Shaping a nanobody against a DUF6455 protein

The starting design is a 121-residue nanobody set against a mostly helical face of a DUF6455 domain-containing protein from Rhodobacterales. All structures and binding outcomes here are computed, not measured.

Target sequence: MSDRETLRRHAGLVDKMATTLGVDLQEVAIEGSLRFDEISDAVLRCAECPNPGHCEAFLARYPAASKAPEYCRNTELLSRLIP

Starting nanobody: DVQLVESGGGLVQPGGSLRLSCAASGFTDDSYLMGWFRQAPGKEREFIGTISGRGGSTWYAVSEKGRFTISRDNSKNTLYLQMNSLRPEDTAVYYCARIDLLSPDDEGDYWGQGTLVTVSS

Predicted complex (target, then binder):
């Protein structure tokens, strides 16, 4: 898997985790609650995640959740955005 | 529209250092990743690393860790690649890129024309 494909995987995980928590990242960015550069920061933080396989399993099992797993490097950002 | 212009390449001896620059224009949206790639003769294009829109986070290919540093100056909309401890194997054309991770494949990416770095005694 190329490093570029790794970045795409993690961009998908960030978006899917946000959706699972009830957050549409594109909408909150358009509304001004989130800067677009914060999305790119989140993707790079996620790329350093030690548990991408567990994250994928969590997202496959739970279509909705109240908070991200404890290991998620984006918990601070996501908790700010949860309605 | 989008233009990326690399500079700073040249001939350098093994063990030397170079700083490459990438002047970006034609966009102000900082949601994209900016990155550096290289392509040695006869080889596939190789990822070096990437930096977030305002430079808050970096991510590097494992093989380049420790020798290369990516930074940016947002006031000049300029991306940098600092290369230290250069080896002959680092000889390549170096490209800066704006990376769109939402597009399949490379369809949304923009690339500069490249700058040649030659490491030779």
């Amino acid at each position: 898997m190329s490093d570029r494909e790794t970045l795409r995987r993690h961009a998908g995980l960030v978006d899917k985790m946000a959706t699972t928590l009830g957050v549409d990242l594109q909408e909150v960015a358009i509304e001004g609650s989130l800067r677009f550069d914060e999305i790119s920061d989140a993707v790079l933080r996620c790329a350093e995640c030690p548990n991408p396989g567990h994250c994928e399993a969590f997202l496959a099992r739970y279509p909705a959740a109240s908070k991200a797993p404890e290991y998620c490097r984006n918990t601070e950002l996501l908790s700010r955005l949860i309605p | 529209d989008v233009q990326l212009v690399e500079s700073g390449g040249g001939l350098v001896q093994p063990g030397g250092s170079l700083r490459l620059s990438c002047a970006a224009s034609g966009f102000t949206d900082d949601s994209y990743l900016m990155g550096w790639f290289r392509q040695a003769p006869g080889k596939e294009r190789e990822f070096i690393g990437t930096i977030s829109g305002r430079g808050g986070s970096t991510w590097y290919a494992v093989s380049e860790k420790g020798r290369f540093t990516i930074s940016r100056d947002n006031s000049k909309n300029t991306l940098y690649l600092q290369m230290n401890s250069l080896r002959p194997e680092d000889t390549a054309v170096y490209y800066c890129a704006r990376i769109d991770l939402l597009s399949p494949d490379d369809e949304g990416d923009y690339w500069g024309q490249g700058t040649l770095v030659t490491v030779s005694s």

Numbering runs sequentially along each chain, without an antibody scheme. Binder L33 in CDR1 and T50 and S57 in CDR2 gather around target L44. CDR2 also makes polar contacts with target D37, S40 and D41, and its W59 lies across target D3, T6, L7, A47 and E48. In CDR3, aspartates meet target R4 and R8. Each step swaps residues in the baseline, the best design so far.

The first step is D29F/L102F. Binder D29 grazes target F36, and L102 has no lasting contact. With these swaps, binding is expected to increase greatly, and both enter the baseline. F29 finds no steady partner, while F102 rests against target A11, I39 and V43. Covering this hydrophobic patch with a ring is a plausible source of the gain, though the step does not separate the swaps.

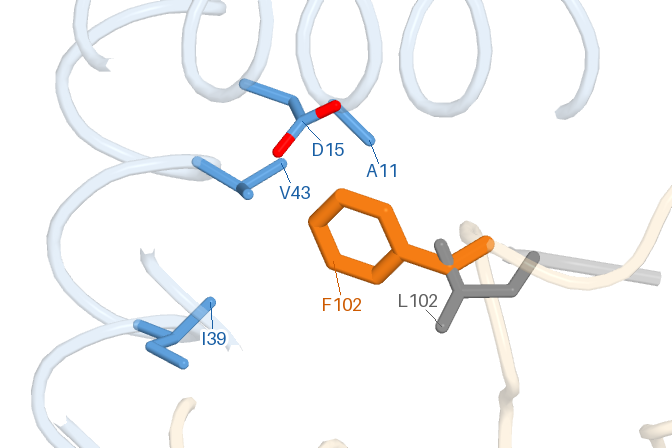
L102F is shown with target A11, D15, I39 and V43, with the old side chain gray, the new one orange and target residues blue. These views use one predicted model apiece and draw its polar contacts as dashes; only those that persist from model to model count as bonds in the text.

In S52T/G55I, the binder's serine starts out against target S40 and hydrogen-bonded to D41, while the glycine has no steady partner. Judged against the baseline, the pair confers diminished predicted binding and is set aside. The nanobody adopts a different pose, with T52 on target Q26, E27 and I30 and I55 on E27. The branched side chains may fit the original site poorly.

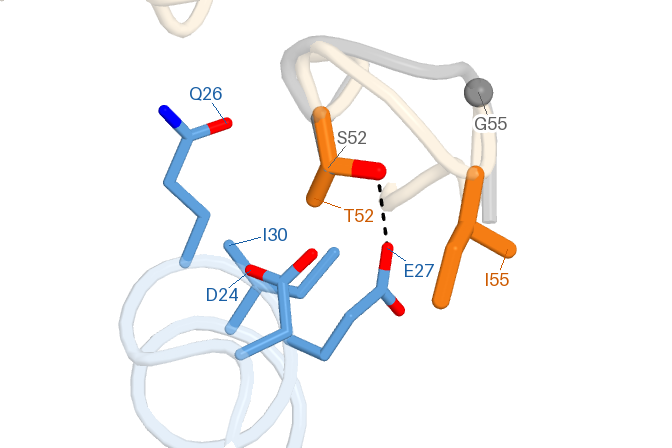
S52T/G55I is shown with target D24, Q26, E27 and I30, the old binder laid onto the new pose.

S31D/F102L replaces a serine that brushes target F36 and D37, along with the ring on the hydrophobic patch. Binding drops sharply, per the model. D31 stays peripheral, L102 only skims target R8, and CDR2 loses backbone hydrogen bonds to target S40 and D41. Uncovering the patch probably costs binding, and an acid near target D37 may add repulsion.

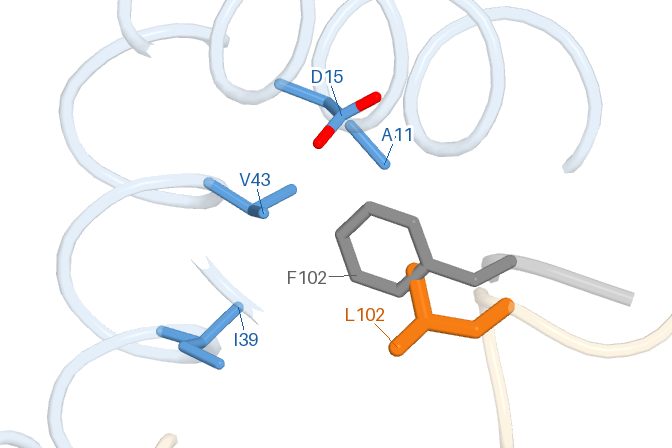
F102L is shown with target A11, D15, I39 and V43.

G53Y/L101R changes a glycine whose backbone bonds to target S40 and a leucine touching target L7 and A11. Affinity will probably decrease greatly. No reliable pose emerges, so crowding at position 53 and a positive charge near target R4 and R8 are only possible causes.

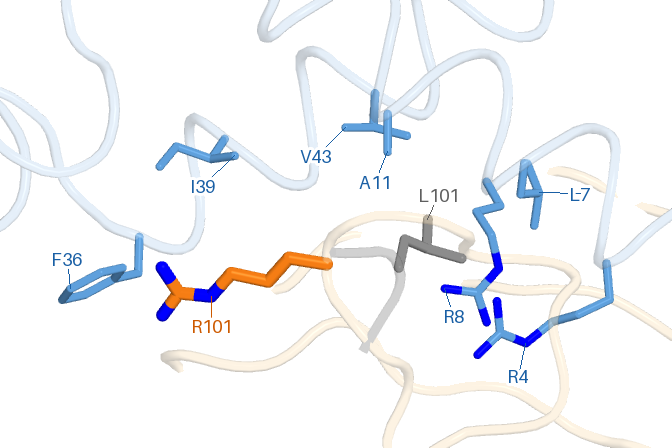
L101R is laid onto the earlier pose, with target R4, L7, R8, A11, F36, I39 and V43.

S31I/F102Y alters the serine beside target F36 and D37 and the ring on target A11, I39 and V43. It yields a binder predicted to grip far less firmly. I31 still makes only glancing contact, and Y102 keeps target A11 but leaves I39 and V43. The added hydroxyl may be unwelcome on this nonpolar surface.

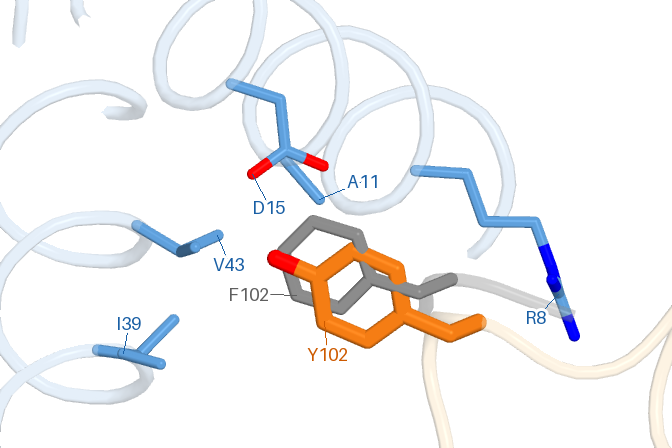
F102Y is shown with target R8, A11, D15, I39 and V43.

W59A/F102E replaces the same ring and a tryptophan that touches target D3, L7 and A47 and hydrogen-bonds to E48. Binding is expected to fall far below the baseline. The variant cannot be placed with confidence, plausibly because both sites lose broad aromatic surfaces.

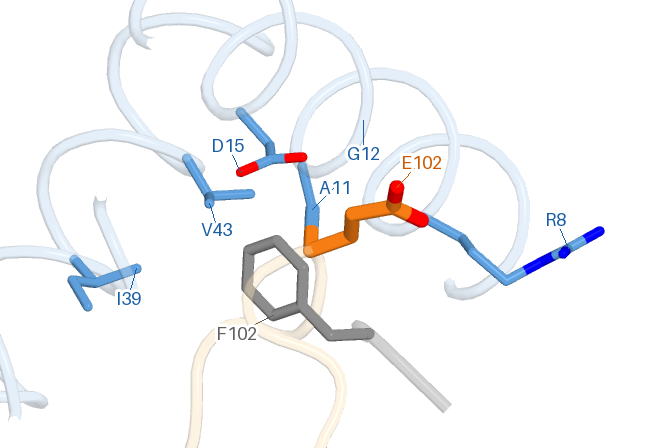
F102E is shown with target R8, A11, G12, D15, I39 and V43.

Before D100N/F102L, binder D100 bonds through its backbone to target R4, and F102 covers the patch. The pair confers diminished binding in the prediction. N100 keeps the backbone bond, whereas L102 has no steady contact, again suggesting that leucine cannot stand in for the ring.

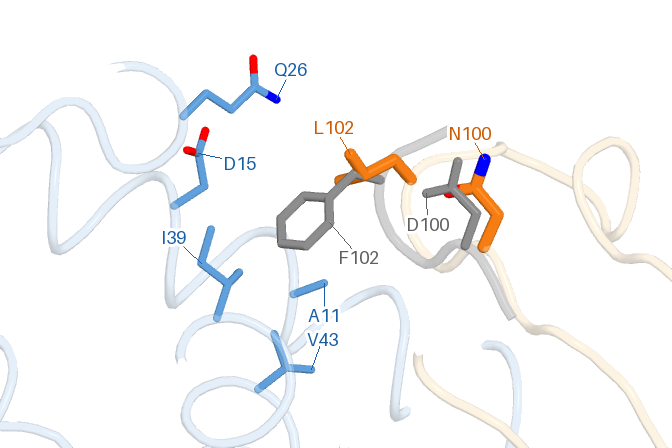
D100N/F102L is shown with target A11, D15, Q26, I39 and V43.

G53T/S57M acts on CDR2, where G53 bonds to target S40, and S57 bonds to target D41 and touches L44. Modelled binding drops steeply. T53 adds a side-chain bond to target S40, and M57 lies along target D41, L44 and R45 without the serine's hydrogen bonds. Those lost bonds, or strain from replacing glycine, may outweigh the new contacts.

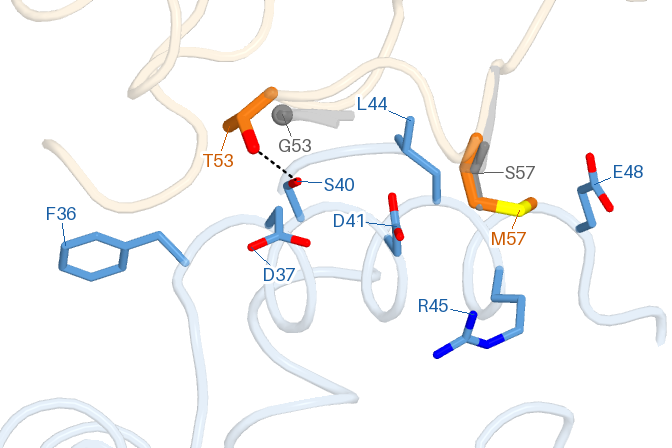
G53T/S57M is shown with target F36, D37, S40, D41, L44, R45 and E48.

G53N/P104L exchanges the glycine at target S40 and a proline that skims target R8. Affinity is predicted to decrease greatly. With no dependable pose, contacts cannot explain the result, although glycine and proline often set the shape of a loop.

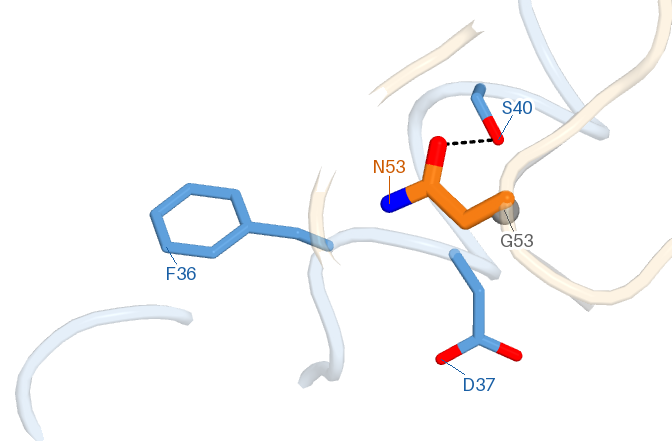
G53N is shown with target F36, D37 and S40.

D30L/S57G replaces an aspartate just reaching target D37 and the serine on target D41 and L44. The resulting binder is expected to grip less firmly. L30 remains marginal, G57 hardly meets the serine's partners, and binder T50 and G53 lose their holds on target L44 and S40. The serine may help seat the whole loop.

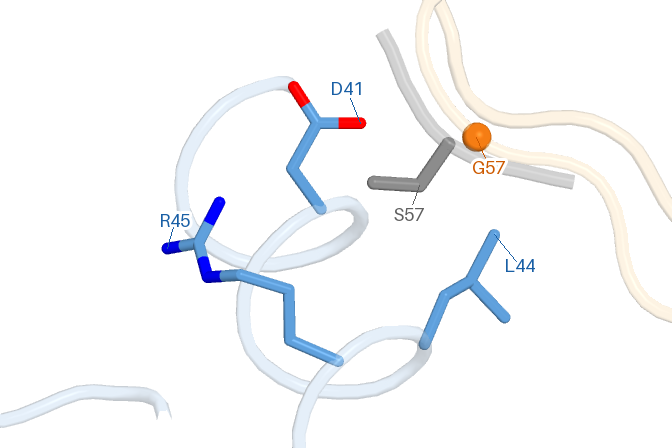
S57G is shown with target D41, L44 and R45.

In I99E/L101F, the binder's isoleucine initially grazes target R4, and the leucine touches target L7 and A11. Binding is expected to increase, and both swaps join D29F/L102F in the baseline. E99 forms a salt bridge with target R4, F101 lies against target R4, L7 and R8, and binder framework residues F37 and F47 also reach R4. Arginine offers a charged tip and a greasy stem, so an acid and a ring may both contribute.

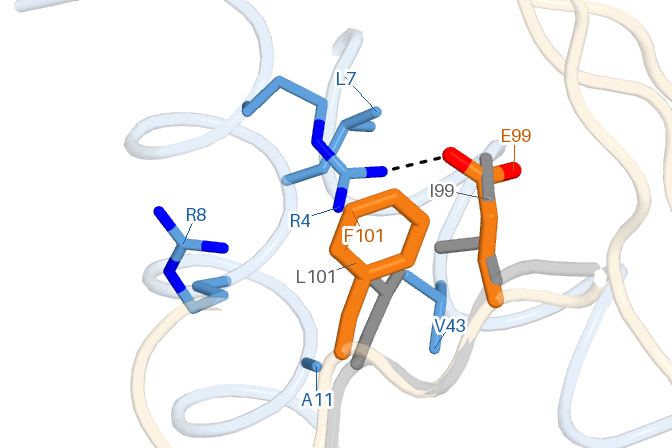
I99E/L101F is shown with target R4, L7, R8, A11 and V43.

W59Y/E99V changes the tryptophan, now on target T6, L7, A47 and E48, and the glutamate paired with target R4. Judged against the new baseline, it confers much weaker predicted binding. Y59 misses target T6, and V99 cannot form the salt bridge. Either the smaller ring or the missing charge could be responsible.

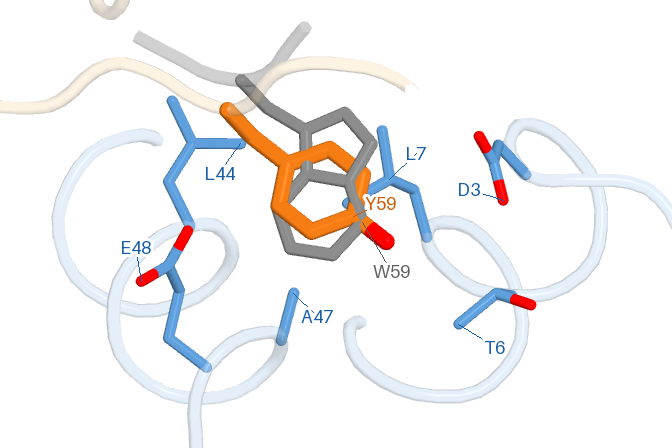
W59Y is shown with target D3, T6, L7, L44, A47 and E48.

D30N/E99D neutralizes the aspartate near target D37 and shortens the acid paired with target R4. Binding drops sharply, per the model, and the pose is uncertain. Aspartate keeps the charge, so reach may matter at position 99, though D30N cannot be excluded as a cause.

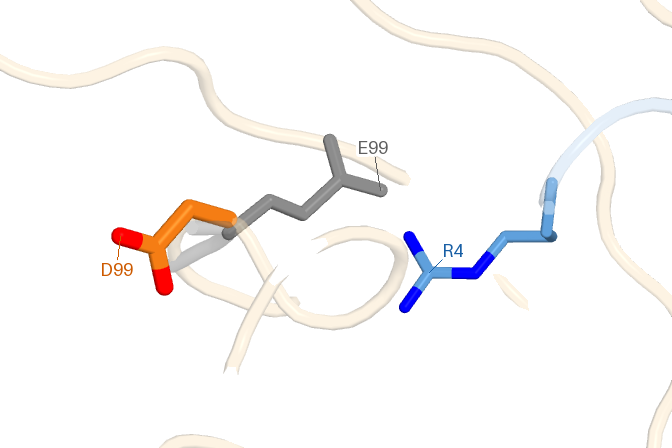
E99D is laid onto the earlier pose, beside target R4.

R54D/T58N replaces an arginine that touches target R35 and forms a salt bridge with D37, plus a threonine brushing target L44 and E48. Affinity is expected to decrease greatly. No trustworthy pose results, but an acid facing target D37 would plausibly turn attraction into repulsion.

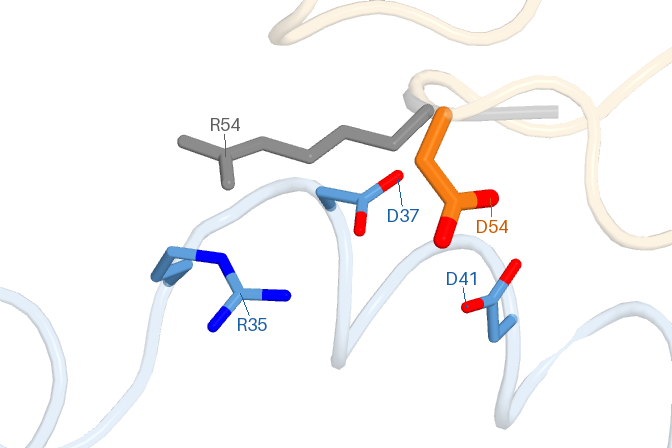
R54D is shown with target R35, D37 and D41.

F101L/F102L exchanges the ring on target R4, L7 and R8 and its neighbor on the hydrophobic patch. It yields a binder modelled to grip far less firmly. L101 loses target R8, L102 keeps only target A11, and CDR2 gives up polar contacts with target D37 and D41. The smaller side chains seem to loosen the fit beyond their own loop.

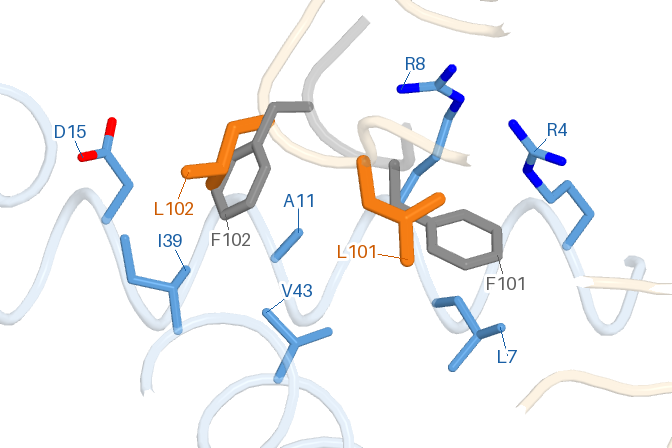
F101L/F102L is shown with target R4, L7, R8, A11, D15, I39 and V43.

L33E/S103Y changes a leucine resting on target S40 and L44 and a serine lightly touching target R8. Binding is expected to fall far below the baseline. E33 leaves target L44, Y103 meets target Q26, and binder D105 and D106 lose their bonds to the target's arginines. A charge beside a hydrophobic residue and a displaced CDR3 are both plausible costs.

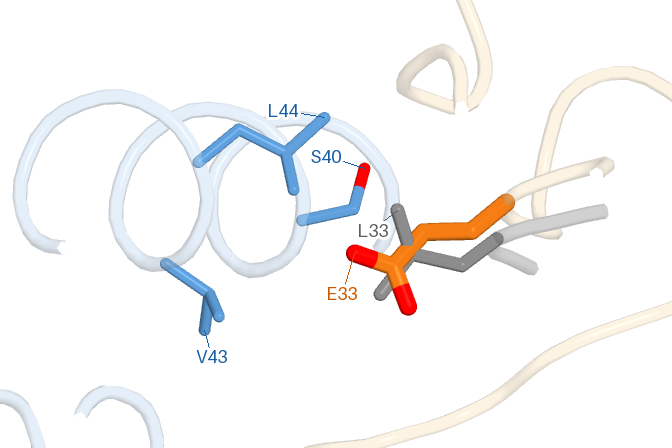
L33E is shown with target S40, V43 and L44.

S31R/F102M revisits the serine near target F36 and D37 and the ring on target A11, I39 and V43. The pair confers greatly diminished predicted binding. R31 settles against target F36, while M102 touches target A11 and D15 but not I39 or V43. A flexible chain apparently covers the patch less well than a flat ring.

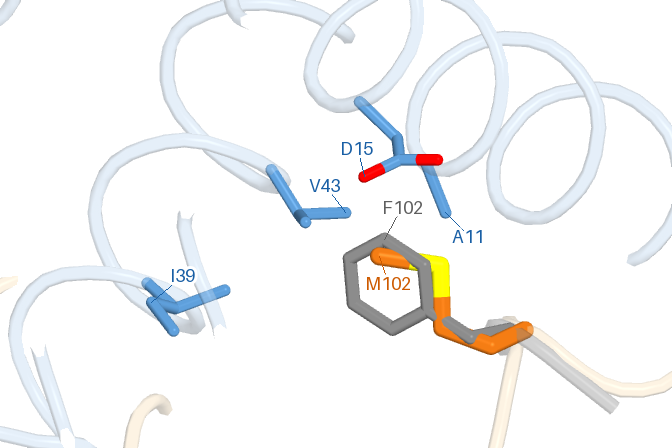
F102M is shown with target A11, D15, I39 and V43.

The best design overall carries D29F/I99E/L101F/L102F. It is predicted to bind far better than the start, with a confidently modelled interface.

Final nanobody: DVQLVESGGGLVQPGGSLRLSCAASGFTFDSYLMGWFRQAPGKEREFIGTISGRGGSTWYAVSEKGRFTISRDNSKNTLYLQMNSLRPEDTAVYYCAREDFFSPDDEGDYWGQGTLVTVSS

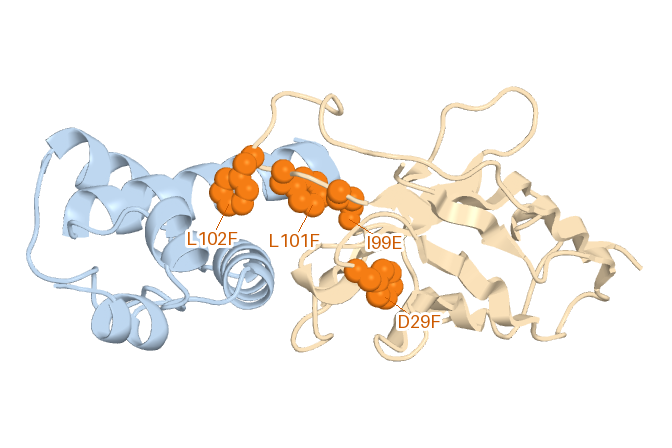
The final complex is shown with the target pale blue, the binder pale orange and side chains that differ from the start as orange spheres.

Because the swaps come in pairs, preferences at single positions remain inferences. In CDR3, the predictions favor phenylalanine at 102 over target A11, I39 and V43, phenylalanine at 101 against target R4, L7 and R8, and glutamate at 99 joining binder D106 and D109 around target R4. Elsewhere in the binder they favor the broad ring of W59, a hydrophobic L33 on target L44, a positive R54 opposite target D37, and small, hydrogen-bonding S52, G53 and S57 along target S40 and D41. Binder F29 is carried along with no evident interface role. The predictions disfavor aliphatic or more polar replacements at 102, a shorter acid or a nonpolar residue at 99, a positive charge at 101, acids at 33 or 54, and added bulk or lost hydrogen bonds where CDR2 lies close to the target.